# Substitutions in a minibinder against a Streptomyces recombinase-domain protein

The target is a resolvase/invertase-type recombinase catalytic domain-containing protein from Streptomyces.

Target sequence: MSPSTGQTSWMGQDNEVEAWMRGRTMRPVTNRGLYLRRKREQNNAVALETPVKRKRRIIAYALTEAGGQVNHTMAAVRHLIAEQGYDVVHELTDVHAPHTPLRRPGWAEARRLVGTGFADGIAALNREAVSLRDDEYEEELRWLGDRPALLLLVIHEAAA

Starting binder sequence: MESLSERFLRYQALAREYAERLARERFGLDPSAYTLTVLPITPYPAADDPSDIIFQFYLMYMRGEEIIKGVPVQVHRDEVEIVAVDADARR

Predicted structure:
Amino acid sequence: MSPSTGQTSWMGQDNEVEAWMRGRTMRPVTNRGLYLRRKREQNNAVALETPVKRKRRIIAYALTEAGGQVNHTMAAVRHLIAEQGYDVVHELTDVHAPHTPLRRPGWAEARRLVGTGFADGIAALNREAVSLRDDEYEEELRWLGDRPALLLLVIHEAAA
Amino acid sequence: MESLSERFLRYQALAREYAERLARERFGLDPSAYTLTVLPITPYPAADDPSDIIFQFYLMYMRGEEIIKGVPVQVHRDEVEIVAVDADARR
């Protein structure tokens, strides 16, 4: 098989694409995307109000499916952090949803590093790397905002 | 009738063509200077029609394993557009 996509050889047929979408597209389209994006933006603005005399230290976080594109995802996250002028201080990954964020060892370690003050924030590909569920995502935004800590996304929350 | 898989592959090809045009016309990148990766992102249904799927891709212009430029896009109703990155994400 020589799929033209080049990204994943497993996505060459309808049932494979549908299985991938079912494993990835669990979030119904809602208008809460704009609300959640604004909460993240507000949290970030608050976190940035306190100047620091060093580069901010950001954890690069990737959540991927088994057999997924973890290397490309992490490269995108690292690139975002570098573009902002921040340092990547750890790279953490989790494989295989459907774990809630707190049950994923990589996300839990990222939270621990933020909570102790070692890291100033977390960067991820998109909100879905944190959670497909709005209530879970909003709780993580609340927790990070209370530090305060940054959450940077390569791809914004969909406003749809 | 176009299957979901056929739509995905066609839209990924549209995103690839768009990325190559962006490289020439906006970024001034010589095709020999990069390898293009079109990373698929979780698609989602449009708010007003669950059968109307919005596909997302992250266009990665690579030099070896390093990204020299990354552009998030979506493909919806056969049209490719850049997804804006807000100002606080650029800090």

All structures and binding effects described here are computed predictions, not experimental measurements.

## Mutant 1: S5R

Between the starting design, our first template, and its S5R mutant, neither is predicted to be the better binder. S5, in the binder's first helix, rests against target D14 and V17. Arginine keeps both contacts, reaches target E18 and forms a salt bridge with D14. Exposed charge pairs often gain little because water already solvates them well, which may be the case here. The template keeps serine.

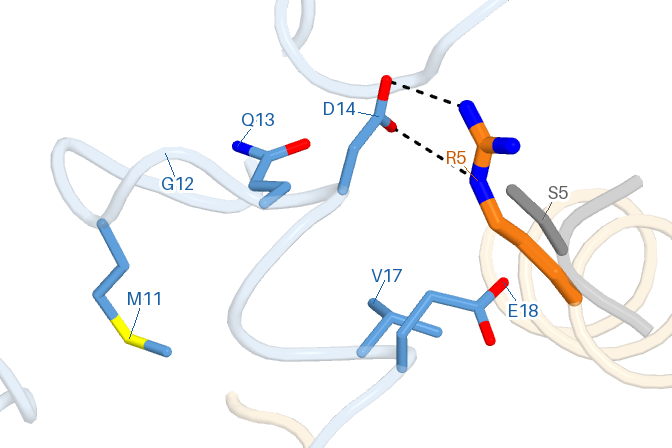
S5R near target D14, V17 and E18, with the old side chain in gray, the new one in orange and target residues in blue. Here and below, any dashes link polar atoms that lie close in one sampled model; the discussion ignores those that don't recur across predictions.

## Mutant 2: V83I

The predicted binding outlook for V83I is neutral. V83 lies in a binder loop and has no lasting contact with the target. Isoleucine adds one carbon and only grazes target I155, probably burying too little surface to matter. The template is unchanged.

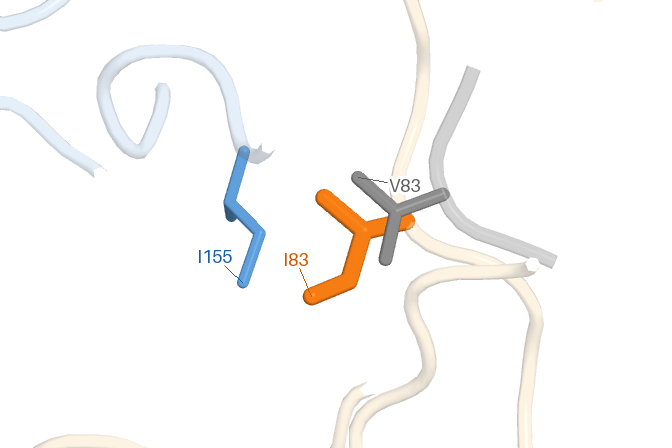
V83I beside target I155.

## Mutant 3: P43F

Changing the binder by P43F enhances predicted binding. P43, in the first strand, lies against target W20, M21 and T25. Phenylalanine keeps the first two and exchanges T25 for target R24 and M26. The binder also shifts, bringing its F8 against target V17, W20 and M21.

An aromatic ring suits a surface of tryptophan and methionine, so the gain plausibly comes from fuller hydrophobic packing, both at the substituted site and through F8. This mutant becomes the template.

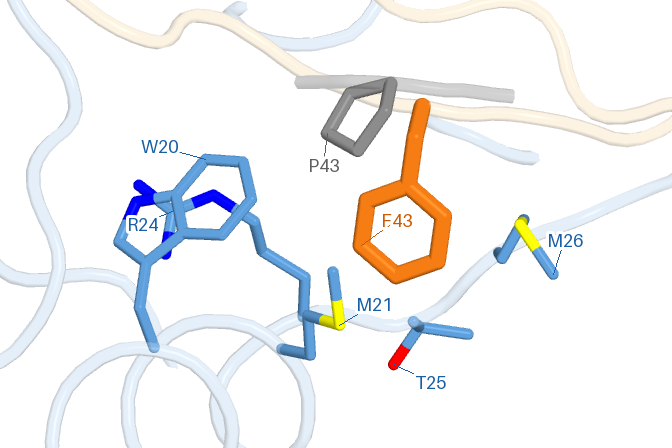
P43F among target W20, M21, R24, T25 and M26.

## Mutant 4: Y58Q

Once Y58Q is made, the modelled interaction is severely undermined. Y58, in the binder's second strand, covers target A76 and V154. With glutamine, the binder cannot be placed reliably on the target, so there are no new contacts to compare. A smaller, polar side chain is presumably a poor replacement for a ring on this nonpolar patch. Tyrosine stays.

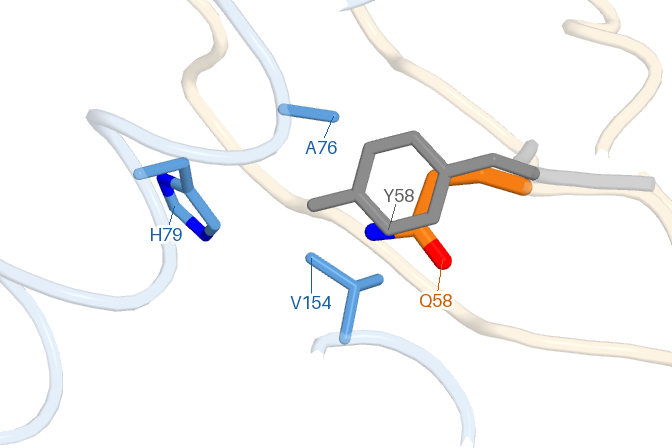
Y58Q with target A76, H79 and V154.

## Mutant 5: I41M

Of the template and the I41M mutant, the better predicted binder is the template, by a wide margin. I41, in the binder's first strand, touches target L125 and I155. Methionine keeps both, adds target V154 and makes a backbone hydrogen bond to target N126. Elsewhere, binder S5 loses target V17, and binder L39 loses target Q69.

The local contacts do not explain so large a drop, though the longer, more flexible chain may be costly to accommodate. The substitution is not kept.

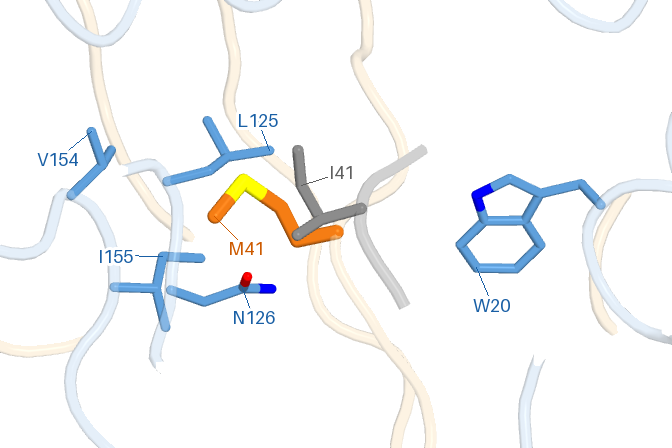
I41M with target W20, L125, N126, V154 and I155.

## Mutant 6: I41V

For I41V, the computed binding outlook is positive. Valine retains isoleucine's contacts with target L125 and I155 and also meets N126. Binder S5 again loses target V17, so that loss alone is unlikely to explain the methionine result.

At this position valine ranks above isoleucine, with methionine far behind. That order suggests a preference for a compact, beta-branched side chain, a shape that also suits strands. V41 joins the template.

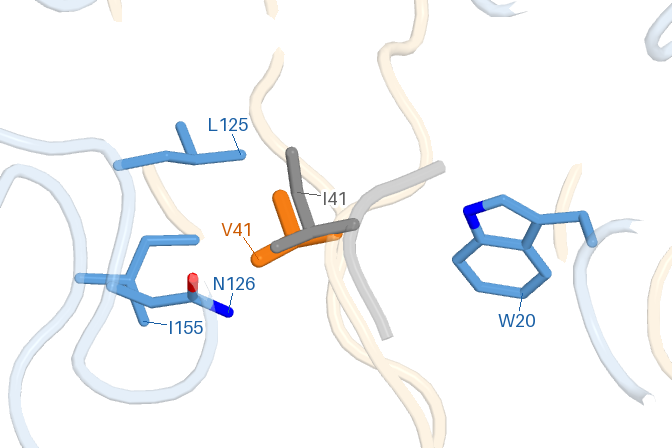
I41V with target W20, L125, N126 and I155.

## Mutant 7: L39P+F57S

The binder is changed by L39P+F57S, and a large impairment of predicted binding follows. In the first strand, L39 touches target H72 and L125, whereas proline keeps only H72. In the second strand, both F57 and its serine replacement merely brush target I155. The binder shifts, separating its F8 from target M21 and its F43 from target R24.

Proline can disrupt a strand, and removing a phenylalanine may weaken the binder's own core, but the two effects cannot be separated here. Neither substitution is kept.

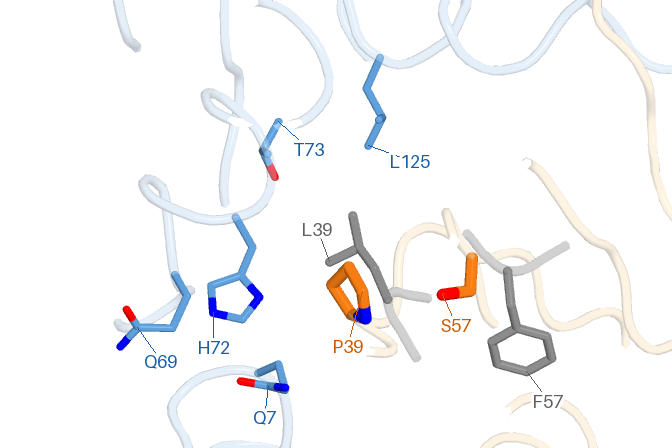
L39P+F57S, with target Q69, H72, T73 and L125 among the residues drawn.

## Mutant 8: M60F

With M60F in place, the interaction is predicted to be greatly weakened. M60, in the binder's second strand, contacts target H72. Phenylalanine extends this to target A75 and A76, while binder S5 loses a hydrogen bond to target E18.

These changes do not readily account for the size of the loss. A rigid ring may fit this target helix less comfortably than adaptable methionine, despite touching more of it. The template keeps M60.

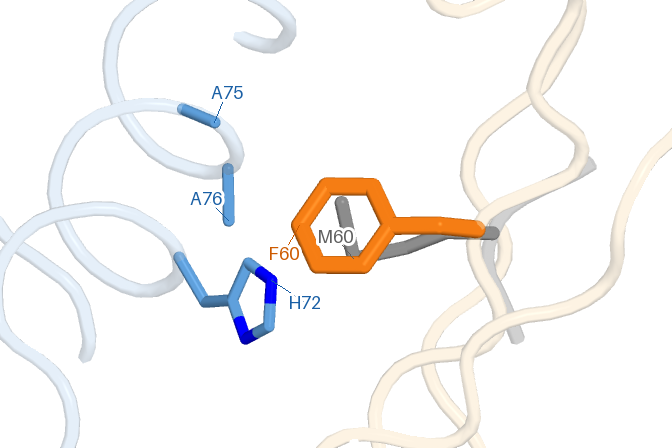
M60F beside target H72, A75 and A76.

## Mutant 9: Y58E

Between the template and the Y58E mutant, the template is expected to bind far better. Glutamate still reaches target V154 but gives up tyrosine's contact with target A76, and it brings a charge to a nonpolar surface. Together with Y58Q, this suggests that the site needs the ring's broad packing surface, since a smaller polar residue fares badly whether charged or neutral. Y58 remains.

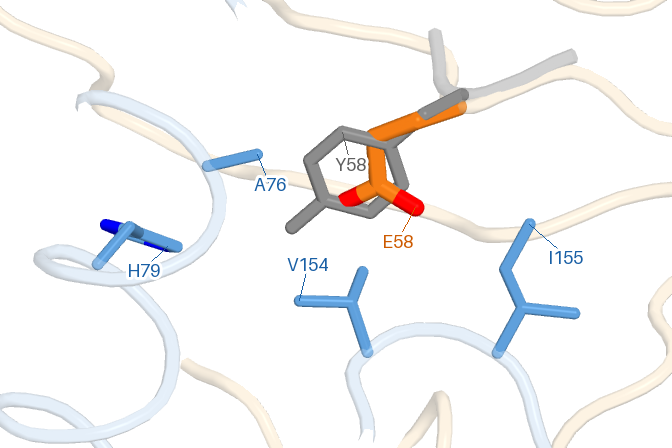
Y58E with target A76, H79, V154 and I155.

## Mutant 10: I67V

The modelled binding outlook for I67V is favorable. I67, in the binder's third strand, sits against target A75, A76 and H79. Valine lets go of A76, keeps the other two and gains a backbone hydrogen bond to H79. Binder M60 now reaches target A76, and binder M62 meets target H72.

Trimming the side chain may let the sheet settle more closely against the target helix. V67 is carried forward.

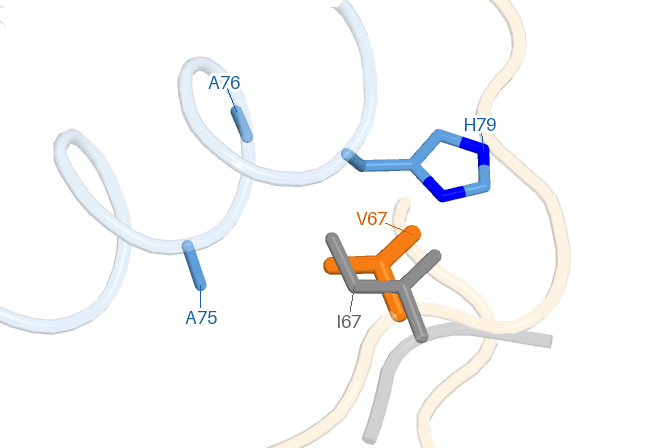
I67V beside target A75, A76 and H79.

## Mutant 11: S5R+V85S

Introducing S5R+V85S brings an enhancement of predicted binding. In this template, S5 only skims target M21. Arginine packs against that residue and forms salt bridges with target D14 and E18. In the binder's C-terminal loop, V85 has no stable contact, whereas serine hydrogen-bonds to the backbone of target V154 and, through its own backbone, to target H156. Neighboring binder A84 gains a backbone-to-backbone hydrogen bond with H156.

S5R alone is neutral in the starting design, which hints that the loop matters, but V85S is never tested alone. Both substitutions enter the template.

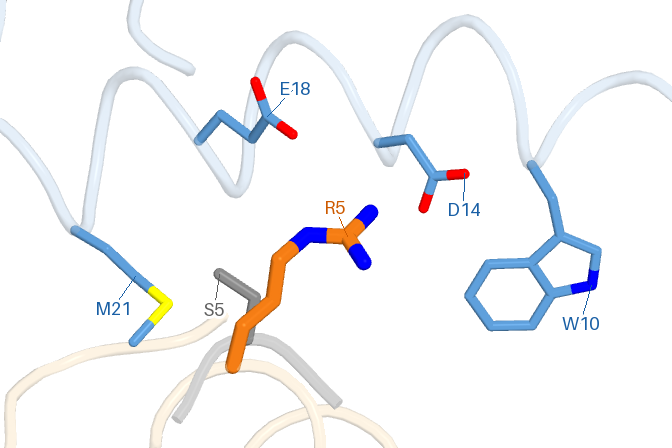
The S5R substitution of S5R+V85S, with target W10, D14, E18 and M21.

## Mutant 12: D86E

Once D86E is made, the predicted interaction is preserved at about the template's level. Binder loop residue D86 forms a salt bridge with target R40 and hydrogen bonds with target Q84, L153 and H156. The longer glutamate keeps the salt bridge and reaches target L80, but some hydrogen bonds disappear, including the one from binder S85 to target V154. Gains and losses may offset each other, and aspartate stays.

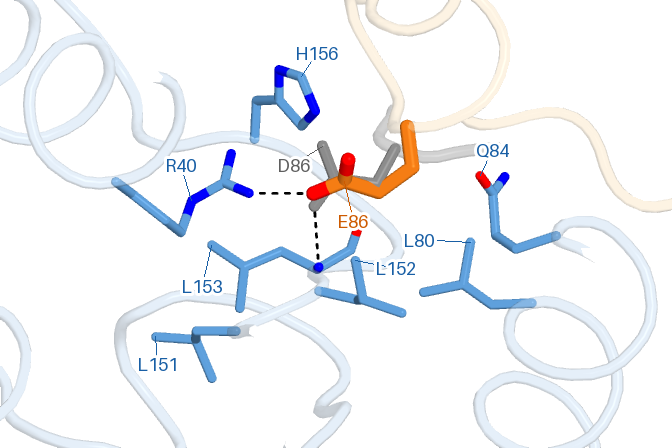
D86E with target R40, L80, Q84, L152, L153 and H156.

## Mutant 13: E65Q

Of the template and the E65Q mutant, neither is predicted to bind better. E65, in a binder loop, makes only glancing contact with target A75, and glutamine is similarly marginal against target A75 and R78. The charge appears to matter little at this edge of the interface. The template keeps E65.

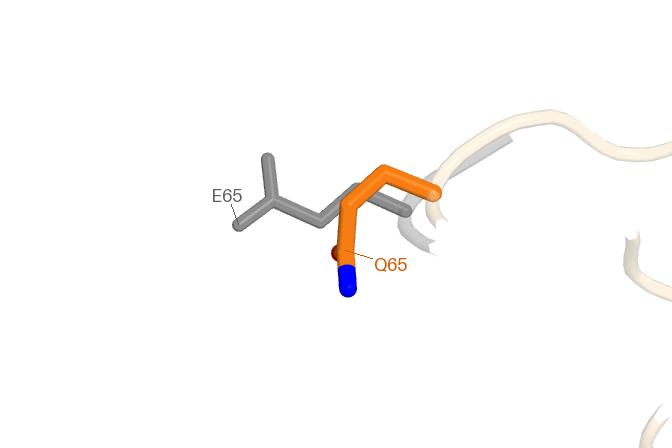
E65Q, with no target residue near enough to be drawn.

## Mutant 14: R5M

The expected binding outlook for R5M is neutral. Methionine gives up the salt bridges to target D14 and E18 and lies along target V17, E18 and M21. Elsewhere, binder T42 gains a hydrogen bond to target R24. Packing may compensate for the lost charge pairs, which, as with S5R alone, do not seem decisive. Arginine is retained.

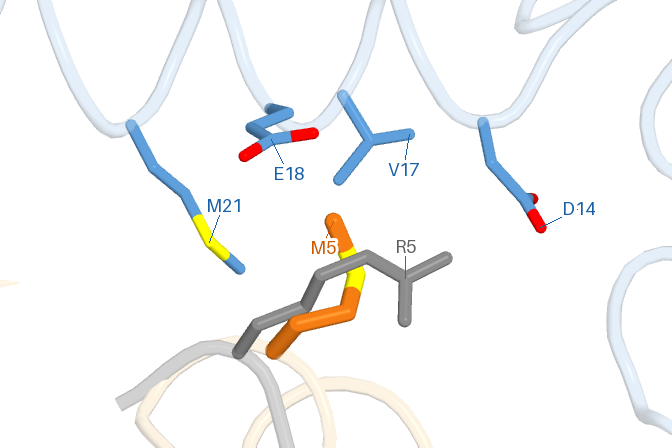
R5M beside target D14, V17, E18 and M21.

## Mutant 15: A84P

Changing the binder by A84P has no net effect on predicted binding. At this loop position, alanine and proline both rest against target H156 and share a backbone hydrogen bond with it. Proline has no amide hydrogen, so the bond presumably uses the binder's carbonyl, which both residues offer. The template keeps alanine.

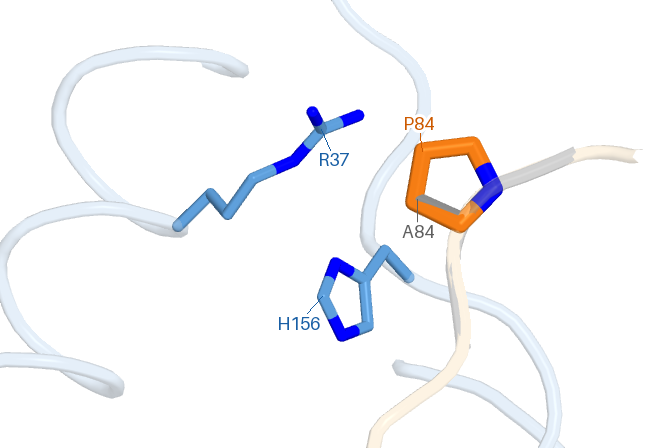
A84P with target R37 and H156.

## The final design

The best design is mutant 11, which carries S5R+I41V+P43F+I67V+V85S. It is predicted to bind far better than the starting design, and its interface is modelled with confidence.

Final binder sequence: MESLRERFLRYQALAREYAERLARERFGLDPSAYTLTVLPVTFYPAADDPSDIIFQFYLMYMRGEEVIKGVPVQVHRDEVEIVASDADARR

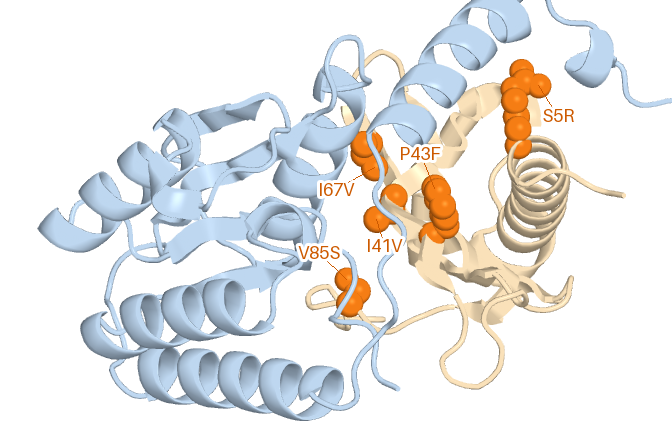
The final complex, with the target in pale blue, the binder in pale orange and side chains that differ from the start as orange spheres.

## What this target wants from a binder

The predictions favor aromatic side chains at two binder positions: F43, which joins binder F8 on target W20 and M21, and Y58, over target A76 and V154. They favor compact valines at position 41, against target L125 and I155, and at position 67, against target A75 and H79. Methionine is preferred to phenylalanine at position 60.

In the favored design, binder residues 84 to 86 hydrogen-bond along target L153, V154 and H156, with serine at 85 and an acidic residue at 86 facing target R40. Binder positions 5, 65, 83 and 84 tolerate the alternatives tried.

The predictions argue against glutamine or glutamate at 58, methionine at 41, phenylalanine at 60 and the L39P+F57S pair. They favor matching each side chain's size and shape to its site over simply touching more of the target.